# Mutating an antibody Fv against an Anaerolineae flavodoxin domain-containing protein

The target is a flavodoxin domain-containing protein from Anaerolineae.

Target sequence: MTYRILIAYASKYGATAEIARKIGEILSESGLKVTVLAADKVTDVTPFDAVVLGSAVYGGSWRKEAVQFLEDYQASLTKIPIWLFSSGPMGVGNPATLTQGWHFPSAQLPIANHIHARDIALFNGVLDVDKLSFIEKQVIKEFQSPSGDFRDWNAIRNWAVSIAVSLRPEVAE

Starting Fv, with the heavy chain (HC) and light chain (LC) each numbered sequentially: VH: QVQLVQSGAEVKKPGASVKVSCKASGYTFTDYFMHWVRQAPGQGLEWMGYINPRKGKAKYNEKFKGKATMTSDTSASTAYMELSSLRSDDTAVYYCAREGDDGDSLGYWGQGTTVTVSS VL: DIVMTQSPSTLSASVGDRVTITCKASQSVNFLLAWYQQKPGKAPKLLISDASSLQSGVPSRFSGSGSGTEFTLTISSLQPDDFATYFCQQHLDHLYTFGQGTKLEIK

The two are predicted to dock like this:
């Protein structure tokens, strides 16, 4: 039996797409059949047994493509496990501390609750100081971080492993 | 060069319909959402909605639901906005606008299409 | 619904003046605010995105600042080409709202 996972992403500059691909590699190594696809190119979620959806965050908002994915497929997504992640151009450190508790746009919380999202993660991204959100600018002032790539690949790997572990009973069946 | 070229001016009677076109060039049409913005004579700008041309899915400002229909033809790289049941207060300039390269702000604009509704 | 209110509605100024236009949101829009310039009979032109990011080809005398509910557009030394109408615009939650506009006239 092949357990099929969709990893859908909405990325502006490629950083979120790379996170999505890395999650896909880790889930594939766990024996799952993984499709990684831009959210805007997904036409049907019903062939999949689980979904991971991620979006870049700017100004506290997800990309429109990811919001539209949630809106278009929410009825189908209530029937399968889904995980959500956000990626912001944050600095070094724990994303929750850097964002002072923010981890998901409030506008999408009703849909996320309706589809029973299993977990909602927030990851550091690539920092370009000219493109920071208000929250990110406040955090960067505190840490004095320069532009760069601040993605925590260990945190991303651990999160992907937690998804794989969560799915082992369903895959075995 | 990104270019948005809109169809010509229209004069319509109340109750008619009009379909404005916006032909895009200089970029991959399906990579960017297309917006429609109206401006009544002597007035400010009003956002009407947008279409995702890759999926053919539109989102409307609530004010224009039932009045405006946004569609696209990816083979022609053209977005359309149709207004139904025209009234005199639909007289305006209608712009198409594409999001900018770096953000969700409206970086590229068509020249505008004047729609005049008069009896 | 987020209401964007600009002040002043009309501003008279002379070449060389420093000009400030304000935009107030009815609730926080973070930094998701843009400024546009429109000349009579022409389409709007994007000047500033994300509250403060100057667009390519826009003169450096234009600057934007603010976050949350209050934003300003500043022209440091007004030029003849700058007499136009200016609009702010927010897009929080992918709903777009323009301010009513500020007409900048020659004194």
């Amino acid at each position: 039996m092949t357990y099929r996972i969709l990893i859908a992403y909405a990325s502006k500059y490629g950083a979120t797409a790379e996170i999505a691909r890395k999650i896909g590699e880790i889930l594939s190594e766990s024996g799952l059949k993984v499709t990684v696809l831009a959210a805007d190119k997904v036409t049907d979620v019903t062939p999949f047994d689980a979904v991971v959806l991620g979006s870049a965050v700017y100004g506290g908002s997800w990309r429109k493509e990811a919001v539209q994915f949630l809106e278009d497929y929410q009825a189908s997504l209530t029937k399968i496990p889904i995980w959500l992640f956000s990626s912001g151009p944050m600095g070094v450190g724990n994303p929750a501390t850097l964002t002072q508790g923010w981890h998901f746009p409030s506008a999408q919380l009703p849909i996320a609750n309706h589809i029973h999202a299993r977990d909602i993660a927030l990851f550091n991204g690539v920092l370009d100081v000219d493109k920071l959100s208000f929250i990110e600018k406040q955090v960067i002032k505190e840490f004095q971080s320069p532009s760069g790539d601040f993605r925590d690949w260990n945190a991303i790997r651990n999160w992907a492993v937690s998804i794989a572990v969560s799915l082992r009973p369903e895959v075995a069946e | 060069q990104v270019q948005l070229v809109q169809s010509g001016a229209e004069v319509k009677k109340p109750g008619a319909s009009v379909k404005v076109s916006c032909k895009a060039s200089g970029y991959t049409f399906t990579d960017y959402f297309m917006h429609w913005v109206r401006q009544a004579p002597g007035q400010g700008l009003e956002w009407m909605g947008y279409i995702n041309p890759r999926k053919g899915k539109a989102k409307y400002n609530e004010k224009f639901k039932g009045k405006a229909t946004m569609t696209s033809d990816t083979s022609a790289s053209t977005a359309y906005m149709e207004l139904s049941s025209l009234r005199s207060d639909d007289t305006a300039v209608y712009y198409c606008a594409r999001e900018g390269d770096d953000g969700d702000s409206l970086g590229y604009w068509g020249q505008g299409t004047t729609v005049t509704v008069s009896s | 619904d987020i209401v964007m209110t600009q002040s002043p509605s009309t501003l008279s100024a002379s070449v060389g003046d420093r000009v400030t236009i304000t935009c107030k949101a009815s609730q926080s829009v973070n930094f998701l605010l843009a400024w546009y310039q429109q000349k009579p009979g022409k389409a709007p032109k994007l000047l500033i995105s994300d509250a403060s990011s100057l667009q390519s080809g826009v003169p450096s005398r234009f600057s934007g600042s603010g976050s949350g509910t209050e934003f300003t557009l500043t022209i440091s030394s007004l030029q003849p080409d700058d007499f136009a109408t200016y609009f702010c615009q927010q897009h929080l939650d992918h709903l777009y709202t323009f301010g009513q506009g500020t007409k900048l006239e020659i004194k």

All structures and changes in binding described here are computed predictions, and none has been checked by experiment.

## Variant 1: HC D104E + LC L32I

HC D104E + LC L32I is predicted to be very damaging, so the starting design remains the template, the best design so far. HC D104 in CDR-H3 forms salt bridges with target R63 and K64, while LC L32 in CDR-L1 rests against target G59. The variant cannot be placed reliably on the target. Both mutations conserve chemistry, which suggests that side-chain length or branching matters.

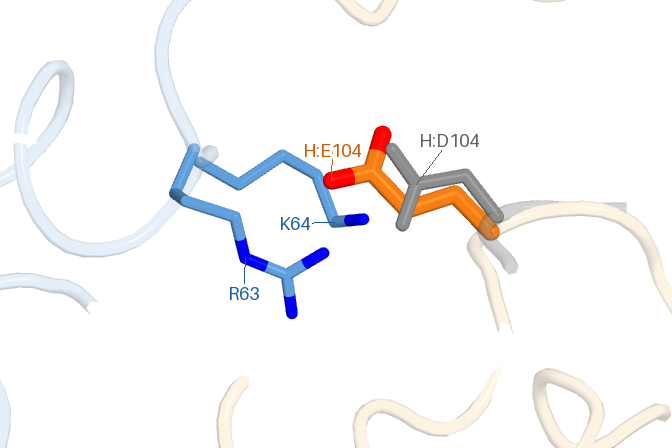
HC D104E overlaid on the template's pose, with the old side chain gray, the new one orange, and target R63 and K64 blue. Only one of the repeated predictions is pictured each time, with dashes for its possible hydrogen bonds; a bond that most other predictions lack is treated as absent in the text.

## Variant 2: HC N52H + HC E99Y

The calculation strongly disfavors HC N52H + HC E99Y. In the template, HC N52 in CDR-H2 hydrogen-bonds to target Q68, and HC E99 in CDR-H3 pairs with target K64. No dependable binding mode emerges. Tyrosine cannot preserve the salt bridge, and histidine may fit poorly, so either could be responsible.

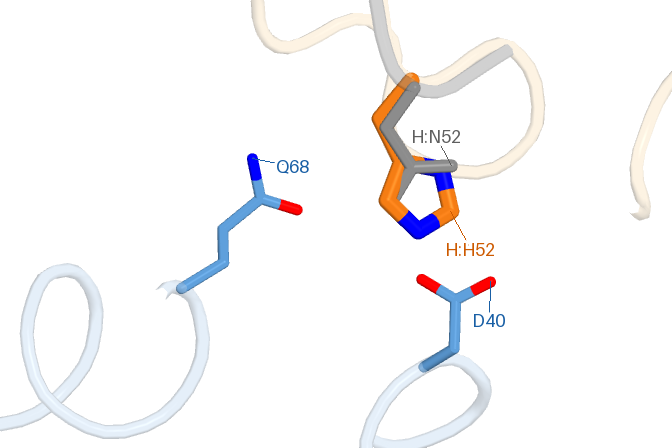
HC N52H overlaid on the template's pose, near target D40 and Q68.

## Variant 3: HC F33L + LC N30Q

With HC F33L + LC N30Q, predicted affinity decreases sharply. HC F33 in CDR-H1 lies against target K64 and E65, and LC N30 in CDR-L1 hydrogen-bonds to the backbone of target G59. The new contacts are uncertain, but leucine lacks the flat ring and glutamine may overshoot the backbone partner.

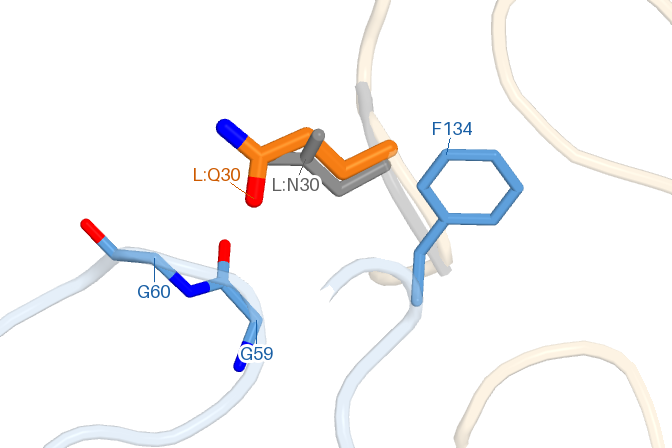
LC N30Q overlaid on the template's pose, near target G59, G60 and F134.

## Variant 4: HC F33V + LC L92K

HC F33V + LC L92K underperforms badly in silico. Valine removes the ring beside target K64 and E65, while lysine adds charge at a CDR-L3 position that only grazes target S61. The complex is not modelled with confidence. Lost ring contact is a plausible cause, though the lysine may contribute.

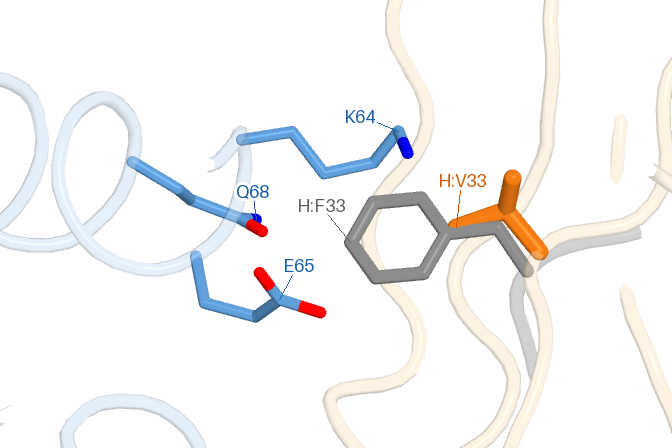
HC F33V with target K64, E65 and Q68.

## Variant 5: HC Y50L + HC D102R

HC Y50L + HC D102R is predicted to bind much more weakly. HC Y50 in CDR-H2 flanks target K64, and HC D102 in CDR-H3 uses its backbone to hydrogen-bond with target K12 and Y13. The variant has no trustworthy placement. Arginine may be repelled by target K12, and leucine may cover target K64 less well.

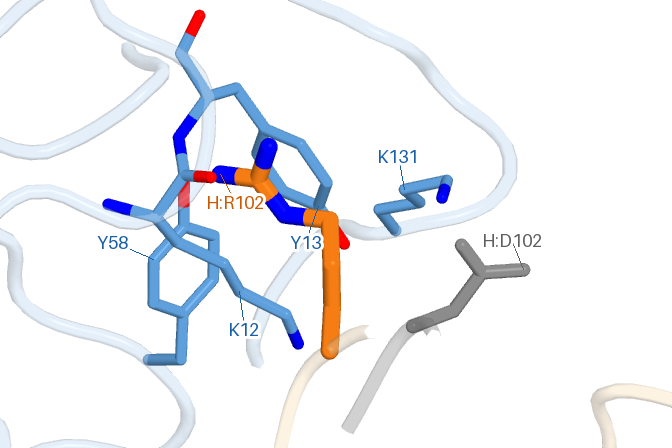
HC D102R overlaid on the template's pose, near target K12, Y13, Y58 and K131.

## Variant 6: HC N52Y

HC N52Y alone is predicted to be highly damaging. The template's asparagine hydrogen-bonds to target Q68, whereas the tyrosine variant cannot be positioned reliably. A large ring probably cannot reproduce the compact amide's geometry, a reading that also fits the histidine in variant 2.

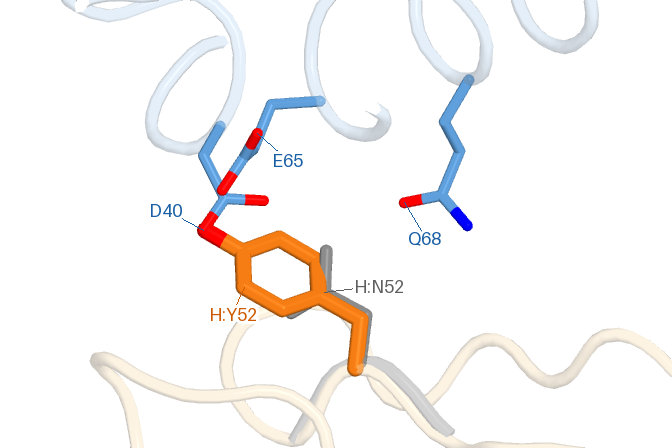
HC N52Y overlaid on the template's pose, near target D40, E65 and Q68.

## Variant 7: LC F31M

Predicted affinity decreases with LC F31M. The CDR-L1 phenylalanine sits against target Y58, G59 and S133, while the methionine's contacts remain unresolved. Methionine is hydrophobic but flexible, so this surface may prefer a rigid aromatic face.

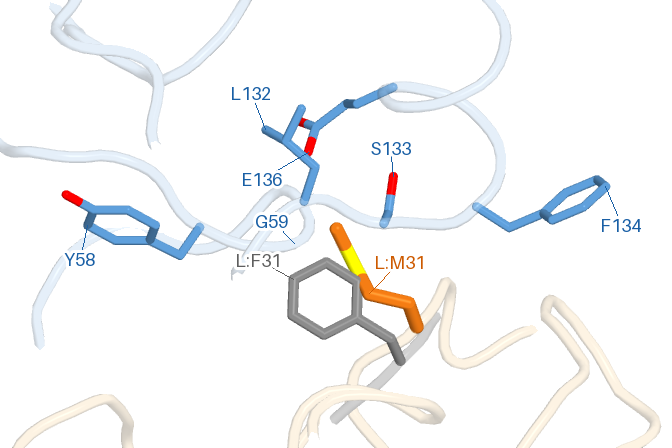
LC F31M with target Y58, G59, S133 and neighboring residues.

## Variant 8: HC K57Q + HC D104Y

HC K57Q + HC D104Y is heavily disfavored by the calculation. HC K57 in CDR-H2 touches target Q68 and forms a salt bridge with target D72, while HC D104 pairs with target R63 and K64. No credible complex results. Both replacements are neutral, so lost charge pairing is a likely cause.

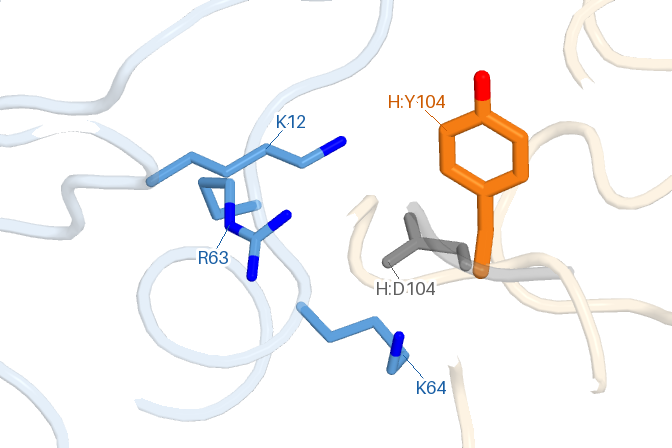
HC D104Y overlaid on the template's pose, near target K12, R63 and K64.

## Variant 9: HC E99D + LC S52N

HC E99D + LC S52N is predicted to bind more tightly and becomes the template. The shorter acid, HC D99, keeps the salt bridge to target K64. In CDR-L2, LC S52 only brushes target K137, whereas LC N52 settles against target F134.

Other contacts rearrange. The HC G103 backbone and LC Y96 gain hydrogen bonds to target K64, and HC D104 trades its salt bridge with target K64 for one with target K12. HC F33 loses contact with target E65, as does HC K57 with target Q68. A better fit around target K64 may explain the gain, but neither mutation is tested alone.

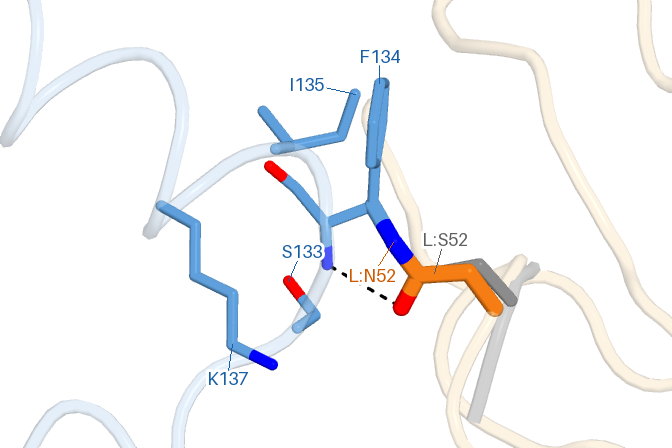
LC S52N with target S133, F134, I135 and K137.

## Variant 10: HC F33R

HC F33R greatly underperforms the new template in silico. The phenylalanine lies against target K64, and with arginine there the binding mode is uncertain. Charge repulsion may contribute, but the leucine and valine variants also fare poorly, making loss of the ring the common thread.

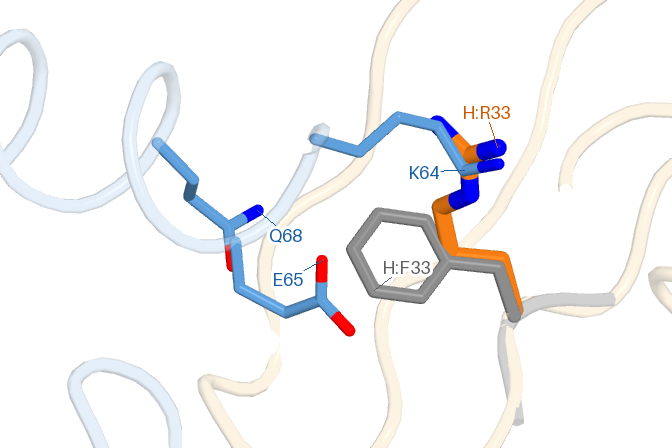
HC F33R overlaid on the template's pose, near target K64, E65 and Q68.

## Variant 11: HC K57R

HC K57R is predicted to be advantageous and is carried into the template. Lysine pairs only with target D72, whereas arginine forms salt bridges with target E71 and D72 and lies along target Q68 and E71. Its longer reach and broad charged group probably suit this acidic stretch of helix.

The Fv also shifts. HC F33 regains target E65, HC D104 presses against target K12, and LC F31 meets target K131 while leaving target E136. LC F31 and L32 both lose target G59.

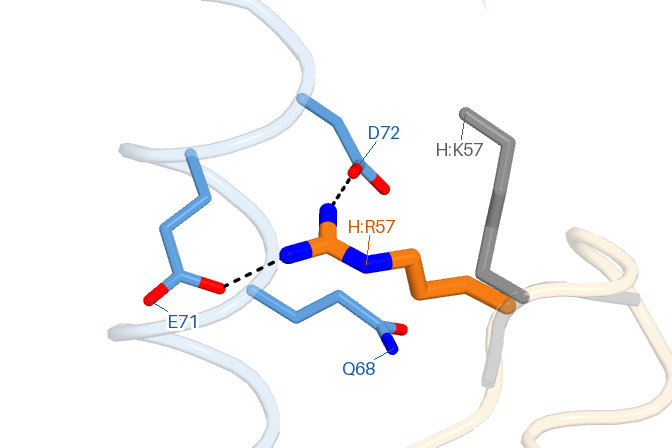
HC K57R with target Q68, E71 and D72.

## Variant 12: HC R54E

The calculation disfavors HC R54E. This CDR-H2 arginine hydrogen-bonds to the backbone of target D40 and touches target D40, K41 and T43, despite sharing the lysine's charge. Glutamate gains a salt bridge to target K41 but loses the hydrogen bond and the target T43 contact. Among other shifts, LC D50 loses its hydrogen bond to target Y13. Relieving a repulsion apparently costs more here than it returns.

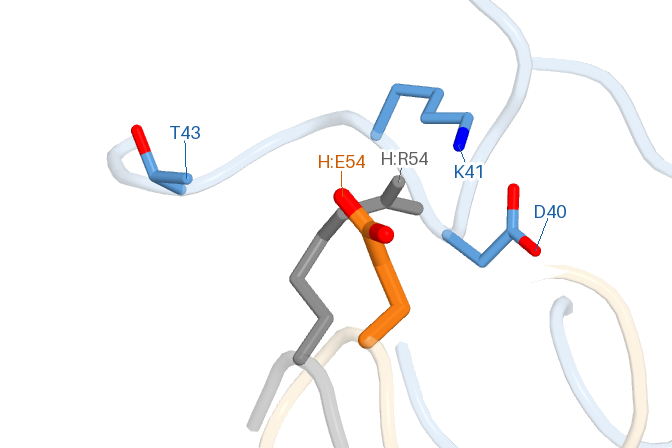
HC R54E with target D40, K41 and T43.

## Variant 13: HC R57K + LC H94G

Predicted affinity decreases steeply with HC R57K + LC H94G. The first mutation reverses variant 11, giving up the arginine that bridges target E71 and D72. The second removes a CDR-L3 histidine that hydrogen-bonds to the backbone of target W62 and K64 and leans on target R63 and K64. The variant's placement is unreliable, but glycine may leave a gap and loosen the loop.

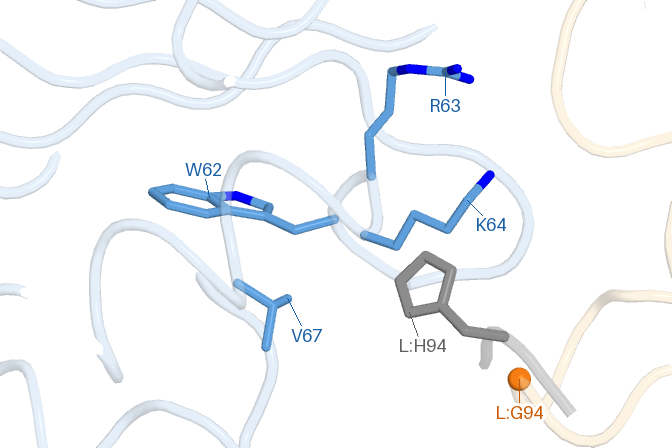
LC H94G overlaid on the template's pose, near target W62, R63, K64 and V67.

## Variant 14: HC K55H

HC K55H is predicted to bind far more weakly. The CDR-H2 lysine hydrogen-bonds to the backbone of target A39 and V42 and touches target D40. Histidine bonds to the backbone of target D40 instead, and LC F31 and L32 slip from target K131 and Y58 to target G59. Lysine's reach and charged tip seem better suited to these backbone carbonyls.

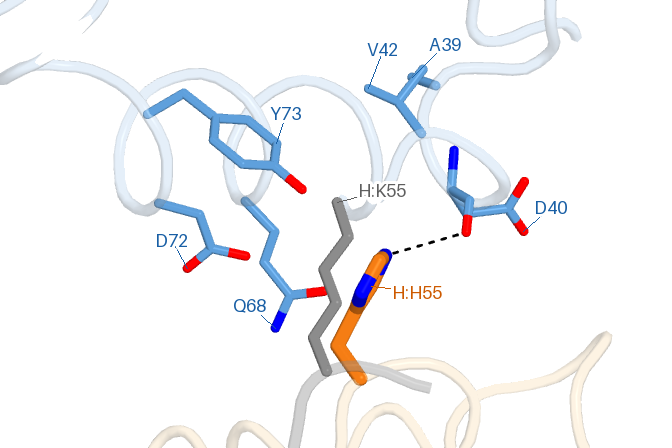
HC K55H with target A39, D40, V42 and neighboring residues.

## Variant 15: HC R57Y + HC G103W

HC R57Y + HC G103W is predicted to be severely damaging. Tyrosine cannot keep the arginine's salt bridges to target E71 and D72. HC G103 in CDR-H3 approaches closely enough for its backbone to hydrogen-bond with target K64, so tryptophan may crowd the site. Without a dependable model of the complex, both explanations stay open.

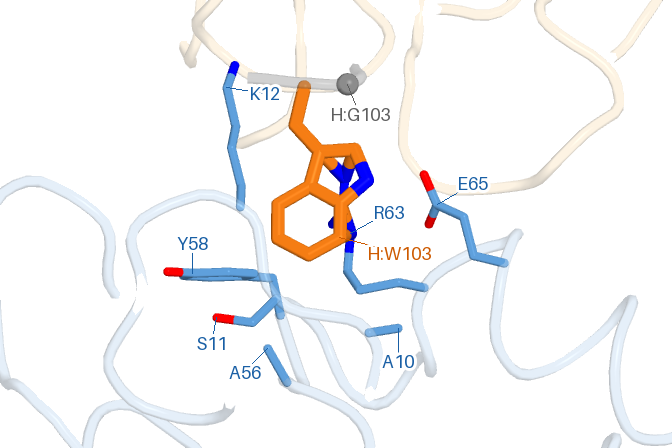
HC G103W with target K12, Y58, R63, E65 and neighboring residues.

## Variant 16: LC D93N + LC H94N

LC D93N + LC H94N outperforms the template in silico and replaces it. In CDR-L3, LC N93 keeps the hydrogen bond to target S61 and also engages it through its own backbone. LC N94 retains the bond to the target W62 backbone and still touches target K64, but loses the bond to that residue's backbone and the contact with target R63. These mixed changes do not clearly explain the gain, and neither mutation can take sole credit.

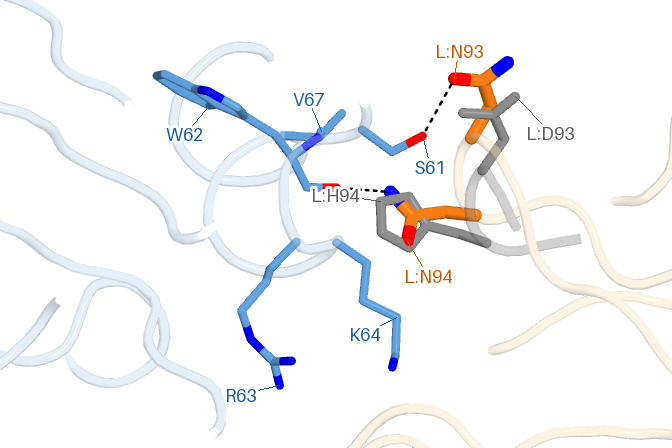
LC D93N + LC H94N with target S61, W62, R63, K64 and V67.

## Variant 17: HC D104N + LC N93Y

HC D104N + LC N93Y is strongly disfavored by the calculation. HC D104 forms salt bridges with target K12 and R63, and LC N93 hydrogen-bonds to target S61. The variant settles into no convincing binding mode. Neutralizing the acid, enlarging the CDR-L3 residue, or both could account for this.

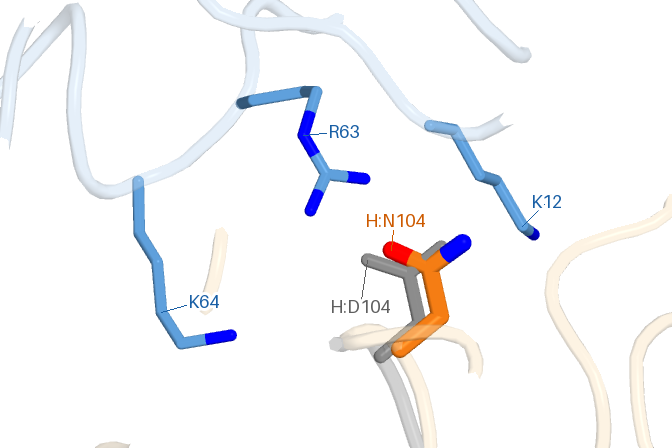
HC D104N overlaid on the template's pose, near target K12, R63 and K64.

## HC K57R + HC E99D + LC S52N + LC D93N + LC H94N

The best design is variant 16, which also carries the mutations of variants 9 and 11. It is predicted to bind much more tightly than the start, and its interface is modelled with moderate confidence.

Final Fv: VH: QVQLVQSGAEVKKPGASVKVSCKASGYTFTDYFMHWVRQAPGQGLEWMGYINPRKGRAKYNEKFKGKATMTSDTSASTAYMELSSLRSDDTAVYYCARDGDDGDSLGYWGQGTTVTVSS VL: DIVMTQSPSTLSASVGDRVTITCKASQSVNFLLAWYQQKPGKAPKLLISDANSLQSGVPSRFSGSGSGTEFTLTISSLQPDDFATYFCQQHLNNLYTFGQGTKLEIK

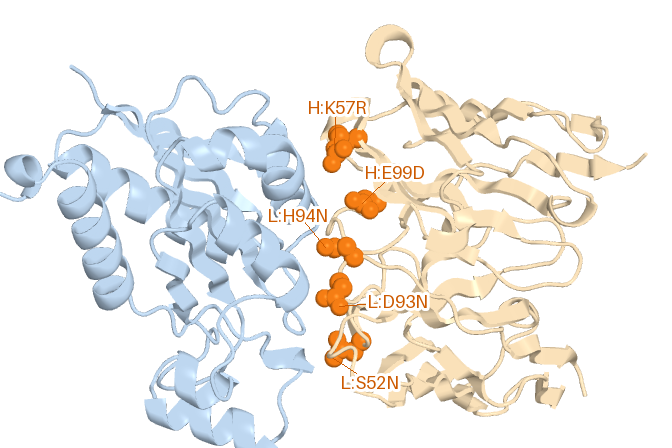
The whole final complex, with the target pale blue, the binder pale orange, and side chains that differ from the start as orange spheres.

## What this target wants from a binder

The predictions favor short acids facing the target's basic patch: HC D99 for target K64, and HC D104 for target K12 and R63. They also favor keeping the aromatic HC F33 and Y50 beside target K64, and glycine at HC 103.

In CDR-H2, they favor the compact HC N52 for target Q68 and long basic side chains around it: HC R54 and K55 for the target backbone near D40, and HC R57 for target D72. On the light chain, they favor an aromatic LC F31 and asparagines at LC 52, 93 and 94, which hydrogen-bond to target D130 and K131, target S61, and target W62, respectively.

The predictions argue against neutralizing the paired charges, removing aromatic rings, or putting bulk at HC 52, HC 103 or LC 93. This advice is firmest at HC 33, 52, 54, 55 and 57 and LC 31, where single mutations isolate the effect. Elsewhere it rests on paired mutations.